Researcher: The target is a DUF3006 domain-containing protein from Bacillota: MKGIIDRFEENFAIIELEDKKMINIDKNIIPKKAKEGDVINIEGDIITLNEKERERLKKEIDELTEDMWKE

The starting nanobody, numbered sequentially along its chain, is: EVQLVESGGGLVKPGGSLRLSCAASHFSIDYLRIAWFRQAPGKEREFVSAINTTGTTNYADSVKGRFTISRDNAKNSLYLQMNSLRAEDTAVYYCAALIKILSGRQSEYWGQGTLVTVSS

Folding the sequences together gives this model.
Amino acid sequence: MKGIIDRFEENFAIIELEDKKMINIDKNIIPKKAKEGDVINIEGDIITLNEKERERLKKEIDELTEDMWKE
Amino acid sequence: EVQLVESGGGLVKPGGSLRLSCAASHFSIDYLRIAWFRQAPGKEREFVSAINTTGTTNYADSVKGRFTISRDNAKNSLYLQMNSLRAEDTAVYYCAALIKILSGRQSEYWGQGTLVTVSS
Repeated sequence: MKGIIDRFEENFAIIELEDKKMINIDKNIIPKKAKEGDVINIEGDIITLNEKERERLKKEIDELTEDMWKE
Repeated sequence: EVQLVESGGGLVKPGGSLRLSCAASHFSIDYLRIAWFRQAPGKEREFVSAINTTGTTNYADSVKGRFTISRDNAKNSLYLQMNSLRAEDTAVYYCAALIKILSGRQSEYWGQGTLVTVSS
């Protein structure tokens, strides 16, 4: 399954899942290069960065029209 | 979730300059589409300037040539350099951010605002 790293705490990261549920994951099993806002794949205890999905989300937010701000 | 805190507002005379800052936390700013808005007393909030995730900027016509938006990814901060200030620039200035989330929706975040007063 996928999640977005919401923030790092002292011993764990808080992850927002696709259904908007929040879970905690031990920082020790998260890739050291990961940062807040990164997309991760979660397969049991195996955590990997999903750089393709991160880039897709960046492109999508830039494609919104200025009208989204005026509302 | 993203948190945004504005600073740098104050009282300045017409023709003066101010630099506003917006410190972002809990997300890397390079993943955000981020902007400045302002609201004068008794008026609707209006767009000032935005910068997208690749660094492309745009400006409201009323501020073009006078205001410059920029960001510093190392400091996770957004800036607005305001030059040639006029009385009509008096407003509370807000930092706002959009991010796309995995559900396919976007989330919108706003700071608390910083007051800029331009007066003789």

Modeller: All structures and outcomes here are computed predictions of the binding interface, not measurements.

Researcher: Does Thr53Arg, in the binder's CDR2, weaken binding?

Modeller: No, predicted binding looks about the same. Threonine hydrogen-bonds to target Asp62, whereas arginine forms a salt bridge with it and rests against target Lys58. Elsewhere, binder Asp30 loses its salt bridge to target Lys35, so gains and losses may cancel. The starting design remains the incumbent, our best so far.

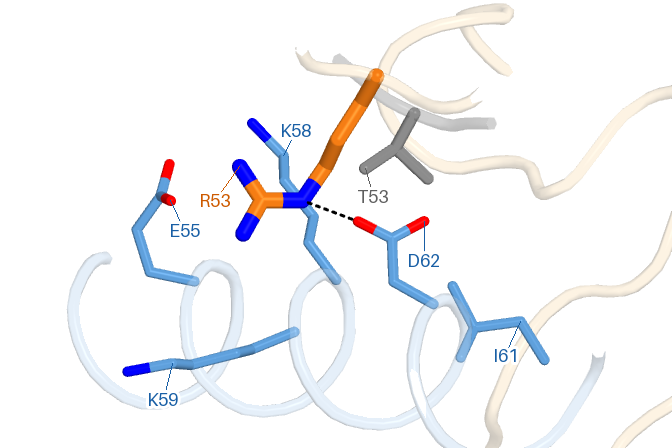
Thr53Arg, with the old side chain gray, the new one orange, and target residues including Lys58 and Asp62 blue. The close-ups each come from a single predicted structure, whose polar contacts are dashed; the text counts only contacts that most of the models share.

Researcher: Does Gln106Ile, in CDR3, sacrifice binding strength?

Modeller: No, predicted strength improves. Glutamine lies against target Leu64 and Met68, while isoleucine meets Ile61 and Leu64. A nonpolar side chain probably suits this hydrophobic helix face better than an amide does. Binder Phe47 also gains contact with target Trp69. This design becomes the incumbent.

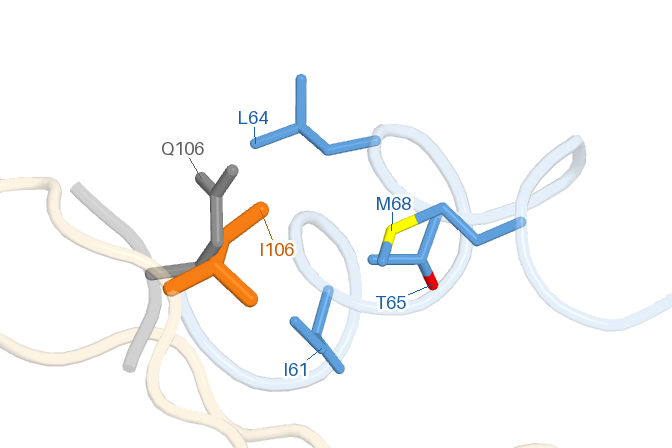
Gln106Ile beside target Ile61, Leu64, Thr65 and Met68.

Researcher: Does Leu98Trp, also in CDR3, favour or disfavour binding?

Modeller: It does neither in the predictions. Both side chains touch target Ile61, Thr65, Met68 and Trp69, so the larger ring finds no new partner, and binder Ala96 loses contact with that tryptophan. Leucine seems sufficient, and it stays.

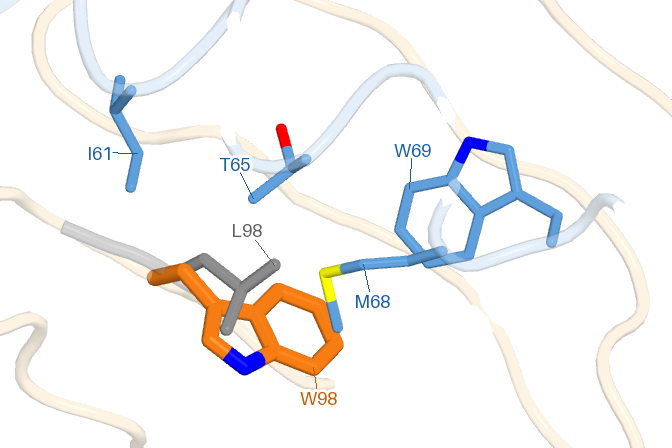
Leu98Trp with target Ile61, Thr65, Met68 and Trp69.

Researcher: What is the binding consequence of pairing Ile34Met in CDR1 with Ile99Arg in CDR3?

Modeller: Improvement, and a large one as modelled. Binder position 34 only grazes target Trp69 with either residue. At 99, an isoleucine that hardly reaches target Ile61 gives way to an arginine that forms a salt bridge with Glu16 on a target strand, despite the nearby positive Lys20. Binder Glu1 also pairs with that lysine. The new charge pairs are a plausible cause, but the changes come together, so neither earns sole credit. Both enter the incumbent.

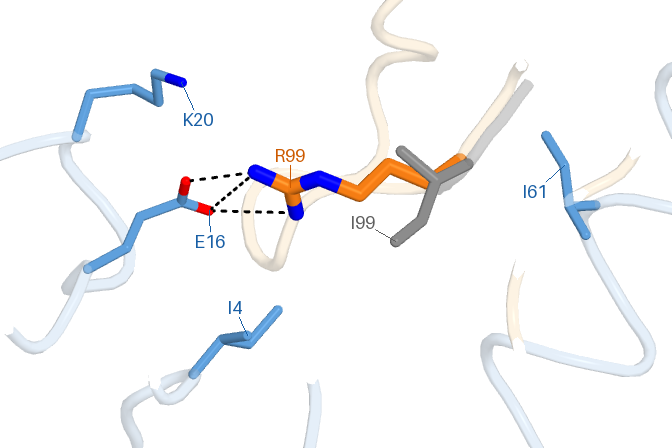
Ile99Arg with target Ile4, Glu16, Lys20 and Ile61.

Researcher: Does Tyr31Glu, in CDR1, weaken binding?

Modeller: Yes, it is predicted to. Tyrosine sits against target Lys35, Gly37 and Arg54 and hydrogen-bonds to Asp38. Glutamate makes a salt bridge with Arg54, but gives up the broader packing and brings a negative charge close to Asp38, which probably outweighs the gain. The incumbent keeps tyrosine.

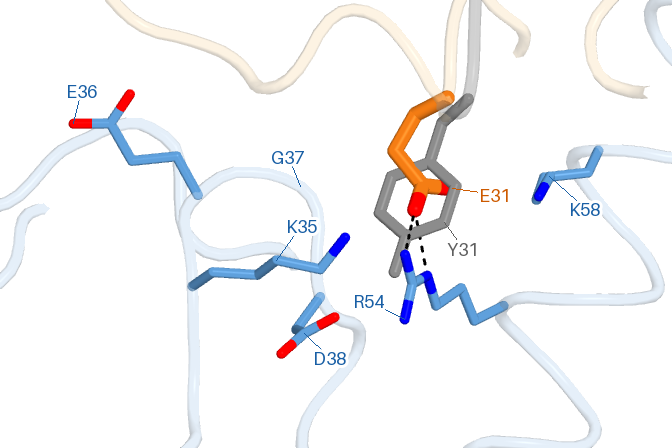
Tyr31Glu among target Lys35, Gly37, Asp38 and Arg54.

Researcher: Does Phe27Tyr, in the same loop, sacrifice binding strength?

Modeller: No, computed strength is preserved. Either ring rests on target Ile4 and Gly37, and the backbone hydrogen bond to target Glu36 persists. Tyrosine adds a hydrogen bond to target Arg54 without clear benefit, so phenylalanine stays.

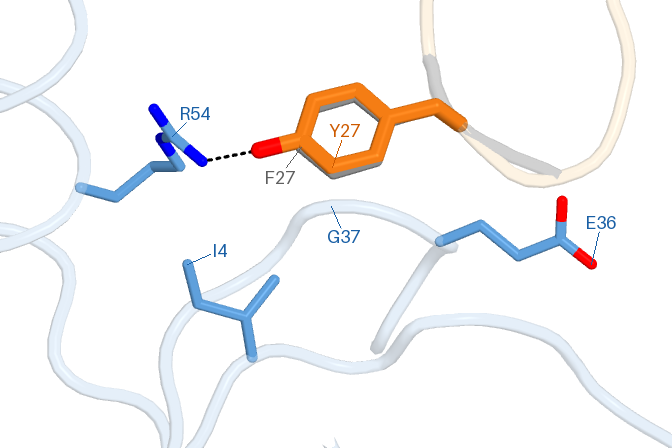
Phe27Tyr with target Ile4, Glu36, Gly37 and Arg54.

Researcher: Comment on whether Leu102Glu, in CDR3, favours or disfavours binding.

Modeller: It strongly disfavours predicted binding. Leucine nestles against the target strand at Lys2, Gly3 and Ile4, and against Glu18 in a loop. Glutamate holds no stable contact, and binder Glu1 loses its backbone hydrogen bond to target Asp6. This patch apparently needs nonpolar packing, which a carboxylate supplies poorly, especially beside another acid. The change is dropped.

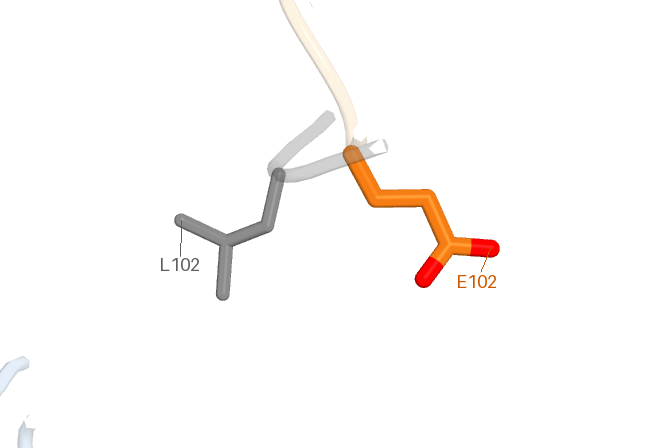
Leu102Glu, with the old binder laid onto the new pose and no target residue near enough to draw.

Researcher: Give me a verdict on the effect of Lys100Leu, in CDR3.

Modeller: Improvement, by prediction. Both residues lie along target Leu57, Glu60, Ile61 and Leu64, and the change removes a salt bridge to Glu60. That helix surface is mostly hydrophobic, so matching it with leucine is probably worth more than the charge pair. Leu100 joins the incumbent.

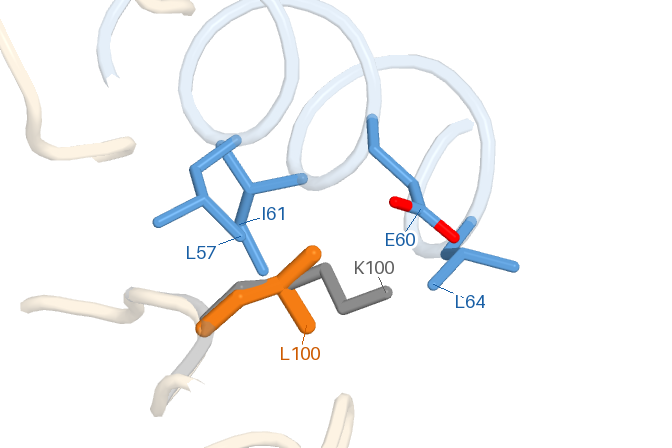
Lys100Leu against target Leu57, Glu60, Ile61 and Leu64.

Researcher: Do Asn58Gln in CDR2 and Leu100Ile in CDR3 together weaken binding?

Modeller: Yes, modelled binding weakens. Asparagine hydrogen-bonds to the backbone of target Trp69, whereas the longer glutamine only brushes target Glu66 and Lys70. Isoleucine, which branches closer to its backbone than leucine, keeps the other helix contacts but misses target Leu64. Either loss could matter, and neither change is kept.

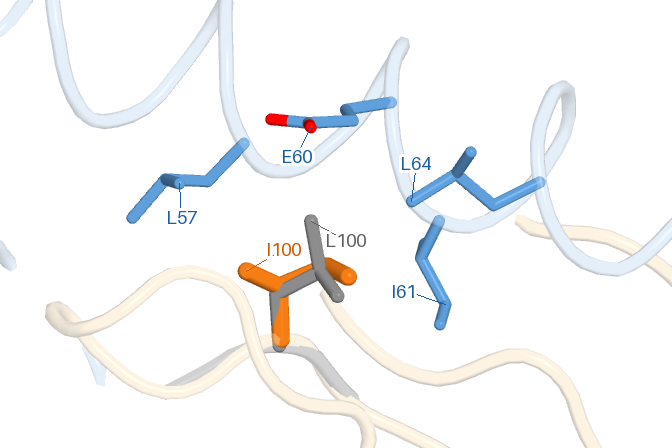
Leu100Ile with target Leu57, Glu60, Ile61 and Leu64.

Researcher: Does Arg99Tyr, in CDR3, sacrifice binding strength?

Modeller: Yes, some predicted strength is lost. Tyrosine only skims target Glu16 and Ile61. The salt bridge to Glu16 disappears, as does the one between binder Glu1 and target Lys20. Since binder Met34 is still present, this suggests that arginine contributes in its own right. It stays.

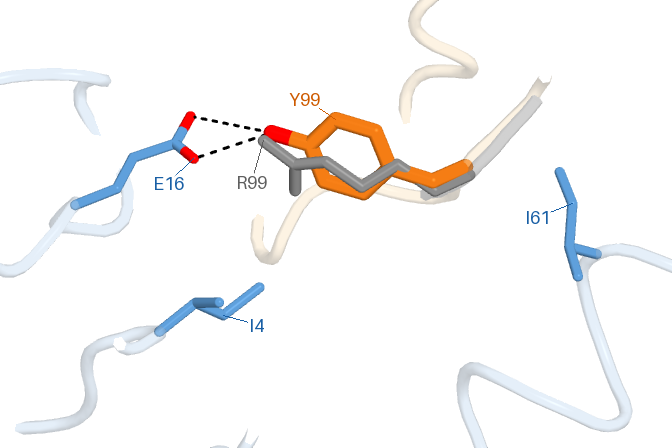
Arg99Tyr near target Ile4, Glu16 and Ile61.

Researcher: Is Ile101Asn, in CDR3, favourable or unfavourable for binding?

Modeller: Neither, as computed. Isoleucine leans on target Lys20, while asparagine makes only glancing contacts. Binder Glu1 loses its salt bridge to that lysine, but binder Arg99 is no longer close to the lysine's like charge, which may compensate. The incumbent is unchanged.

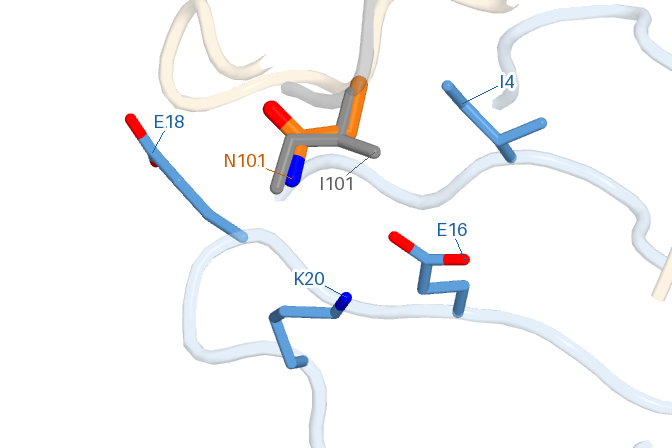
Ile101Asn with target Ile4, Glu16, Glu18 and Lys20.

Researcher: Sum up the effect of His26Tyr with Phe27Arg, both in CDR1.

Modeller: None, to judge by the predictions. Histidine contacts target Arg7 and makes a backbone hydrogen bond to Glu36, while tyrosine lies against Glu36 and Gly37. Arginine trades phenylalanine's packing on target Ile4 and Gly37 for contact with Lys35 and a salt bridge to Glu36. Binder Asp30 switches its salt bridge from target Lys35 to Lys58. The loop seems to find a comparable arrangement, and neither change is carried forward.

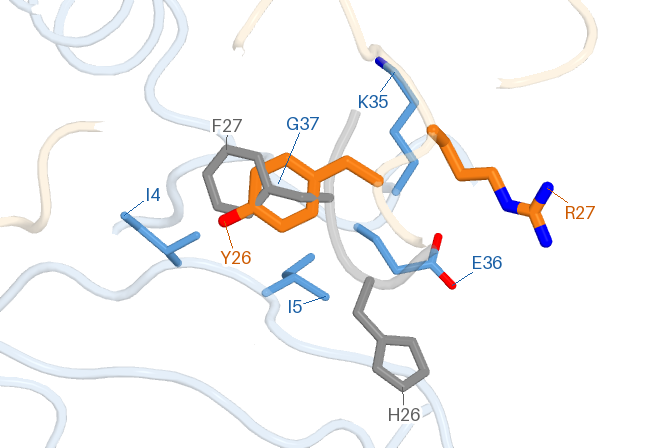
His26Tyr and Phe27Arg, with the old binder laid onto the new pose, near target Ile4, Lys35, Glu36 and Gly37.

Researcher: Does Tyr59Arg, in CDR2, weaken binding?

Modeller: No, modelled binding looks unaffected. Both residues scarcely reach target Glu71, and arginine forms no salt bridge with it. The position is probably too peripheral to matter much, and tyrosine stays.

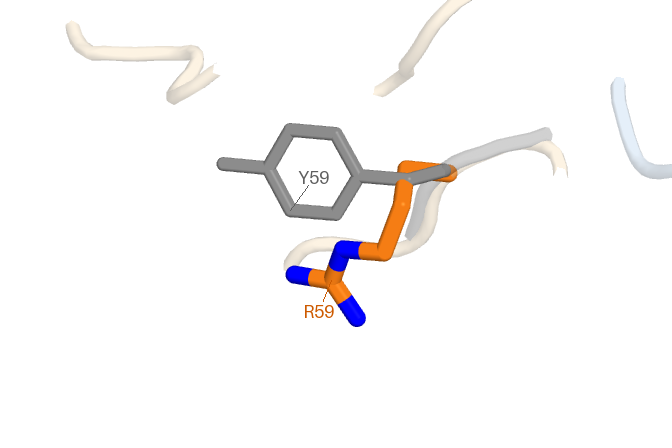
Tyr59Arg, with no target residue close enough to show.

Researcher: Does Thr54Asp, in CDR2, cost binding strength?

Modeller: No, strength is expected to hold. Threonine has little contact with target Asp62. Aspartate gains a backbone hydrogen bond to it but sets two negative charges side by side, perhaps cancelling the benefit. The incumbent stands.

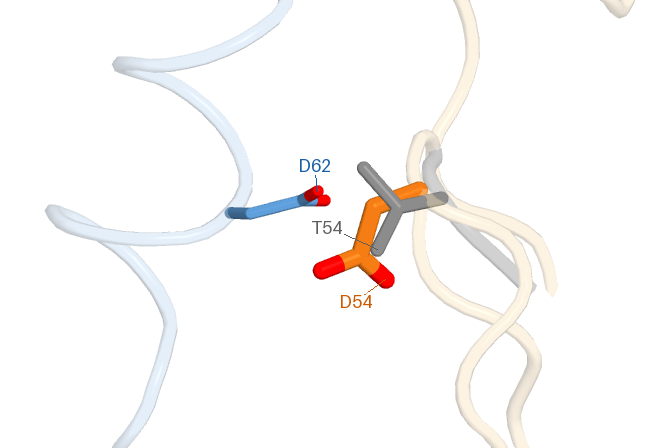
Thr54Asp beside target Asp62.

Researcher: Does Asn52Arg, in that same loop, favour or disfavour binding?

Modeller: It is predicted to do neither. Arginine touches target Asp62 as asparagine does, without the salt bridge their opposite charges might suggest. The change is not kept.

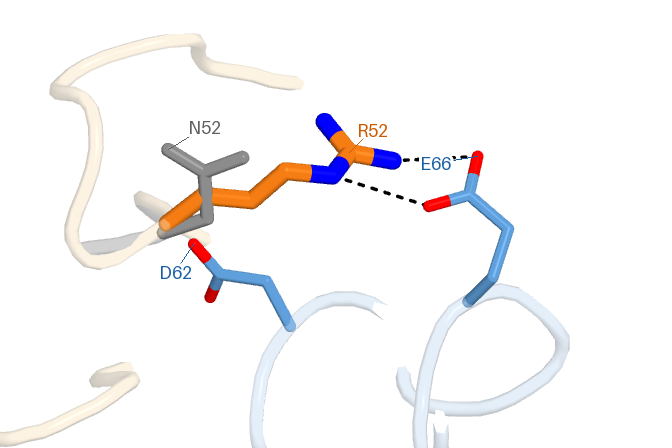
Asn52Arg with target Asp62 and Glu66.

Researcher: And the binding consequence of Asn52Tyr?

Modeller: None is apparent in the model. Tyrosine keeps the contact with target Asp62 and adds a hydrogen bond to the backbone of target Glu66. The contacts do not explain why this brings no gain. Asparagine stays.

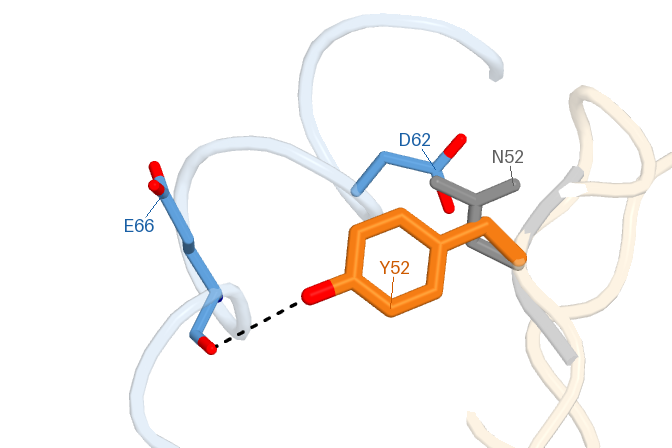
Asn52Tyr with target Asp62 and Glu66.

Researcher: Does Leu100His, in CDR3, weaken binding?

Modeller: Yes, predicted binding falls sharply. Histidine still meets target Leu57, Glu60 and Ile61 and adds a hydrogen bond to Glu60, but it loses Leu64. Binder Leu98 also comes away from target Ile61, and binder Arg33 from target Trp69. A polar ring probably fits this hydrophobic face poorly and unsettles the nearby packing. Leucine stays.

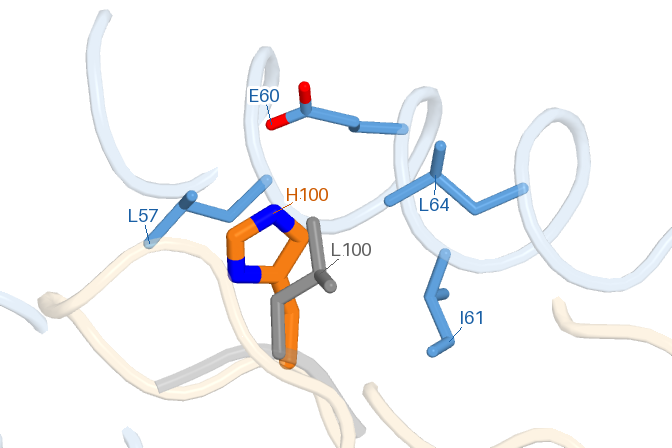
Leu100His against target Leu57, Glu60, Ile61 and Leu64.

Researcher: Which design is best overall?

Modeller: The incumbent carrying Ile34Met, Ile99Arg, Lys100Leu and Gln106Ile. It is predicted to bind far better than the start, with a confidently modelled interface. Its sequence is: EVQLVESGGGLVKPGGSLRLSCAASHFSIDYLRMAWFRQAPGKEREFVSAINTTGTTNYADSVKGRFTISRDNAKNSLYLQMNSLRAEDTAVYYCAALRLILSGRISEYWGQGTLVTVSS

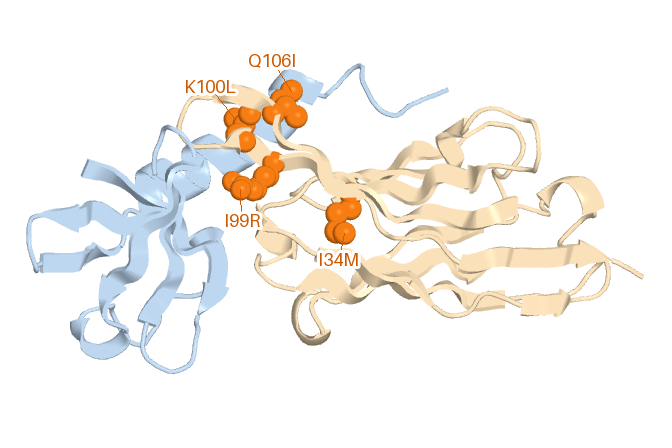
The whole final complex, with the target pale blue, the binder pale orange, and side chains that differ from the start as orange spheres.

Researcher: What does this target want from a binder?

Modeller: The predictions favour aliphatic CDR3 side chains against the target helix bearing Leu57, Ile61 and Leu64. Leucine does best at binder position 100, and isoleucine beats glutamine at 106. On the target's strands, they favour binder Leu102 against Lys2, Gly3 and Ile4, and binder Arg99 paired with Glu16. In CDR1, Tyr31 supplies broad packing and a hydrogen bond to target Asp38. Binder Arg33, Phe37, Phe47 and Leu98 surround target Trp69, though of these only position 98 is varied, with no gain from extra bulk.

The predictions argue against glutamate at binder positions 31 and 102, histidine at 100, tyrosine at 99, and Gln58 combined with Ile100. The changes at 26, 27, 52, 53, 54, 59 and 101 make little difference. An extra hydrogen bond or salt bridge often brings nothing here, so the predictions favour preserving the hydrophobic packing and adding charge where it has a partner and displaces little.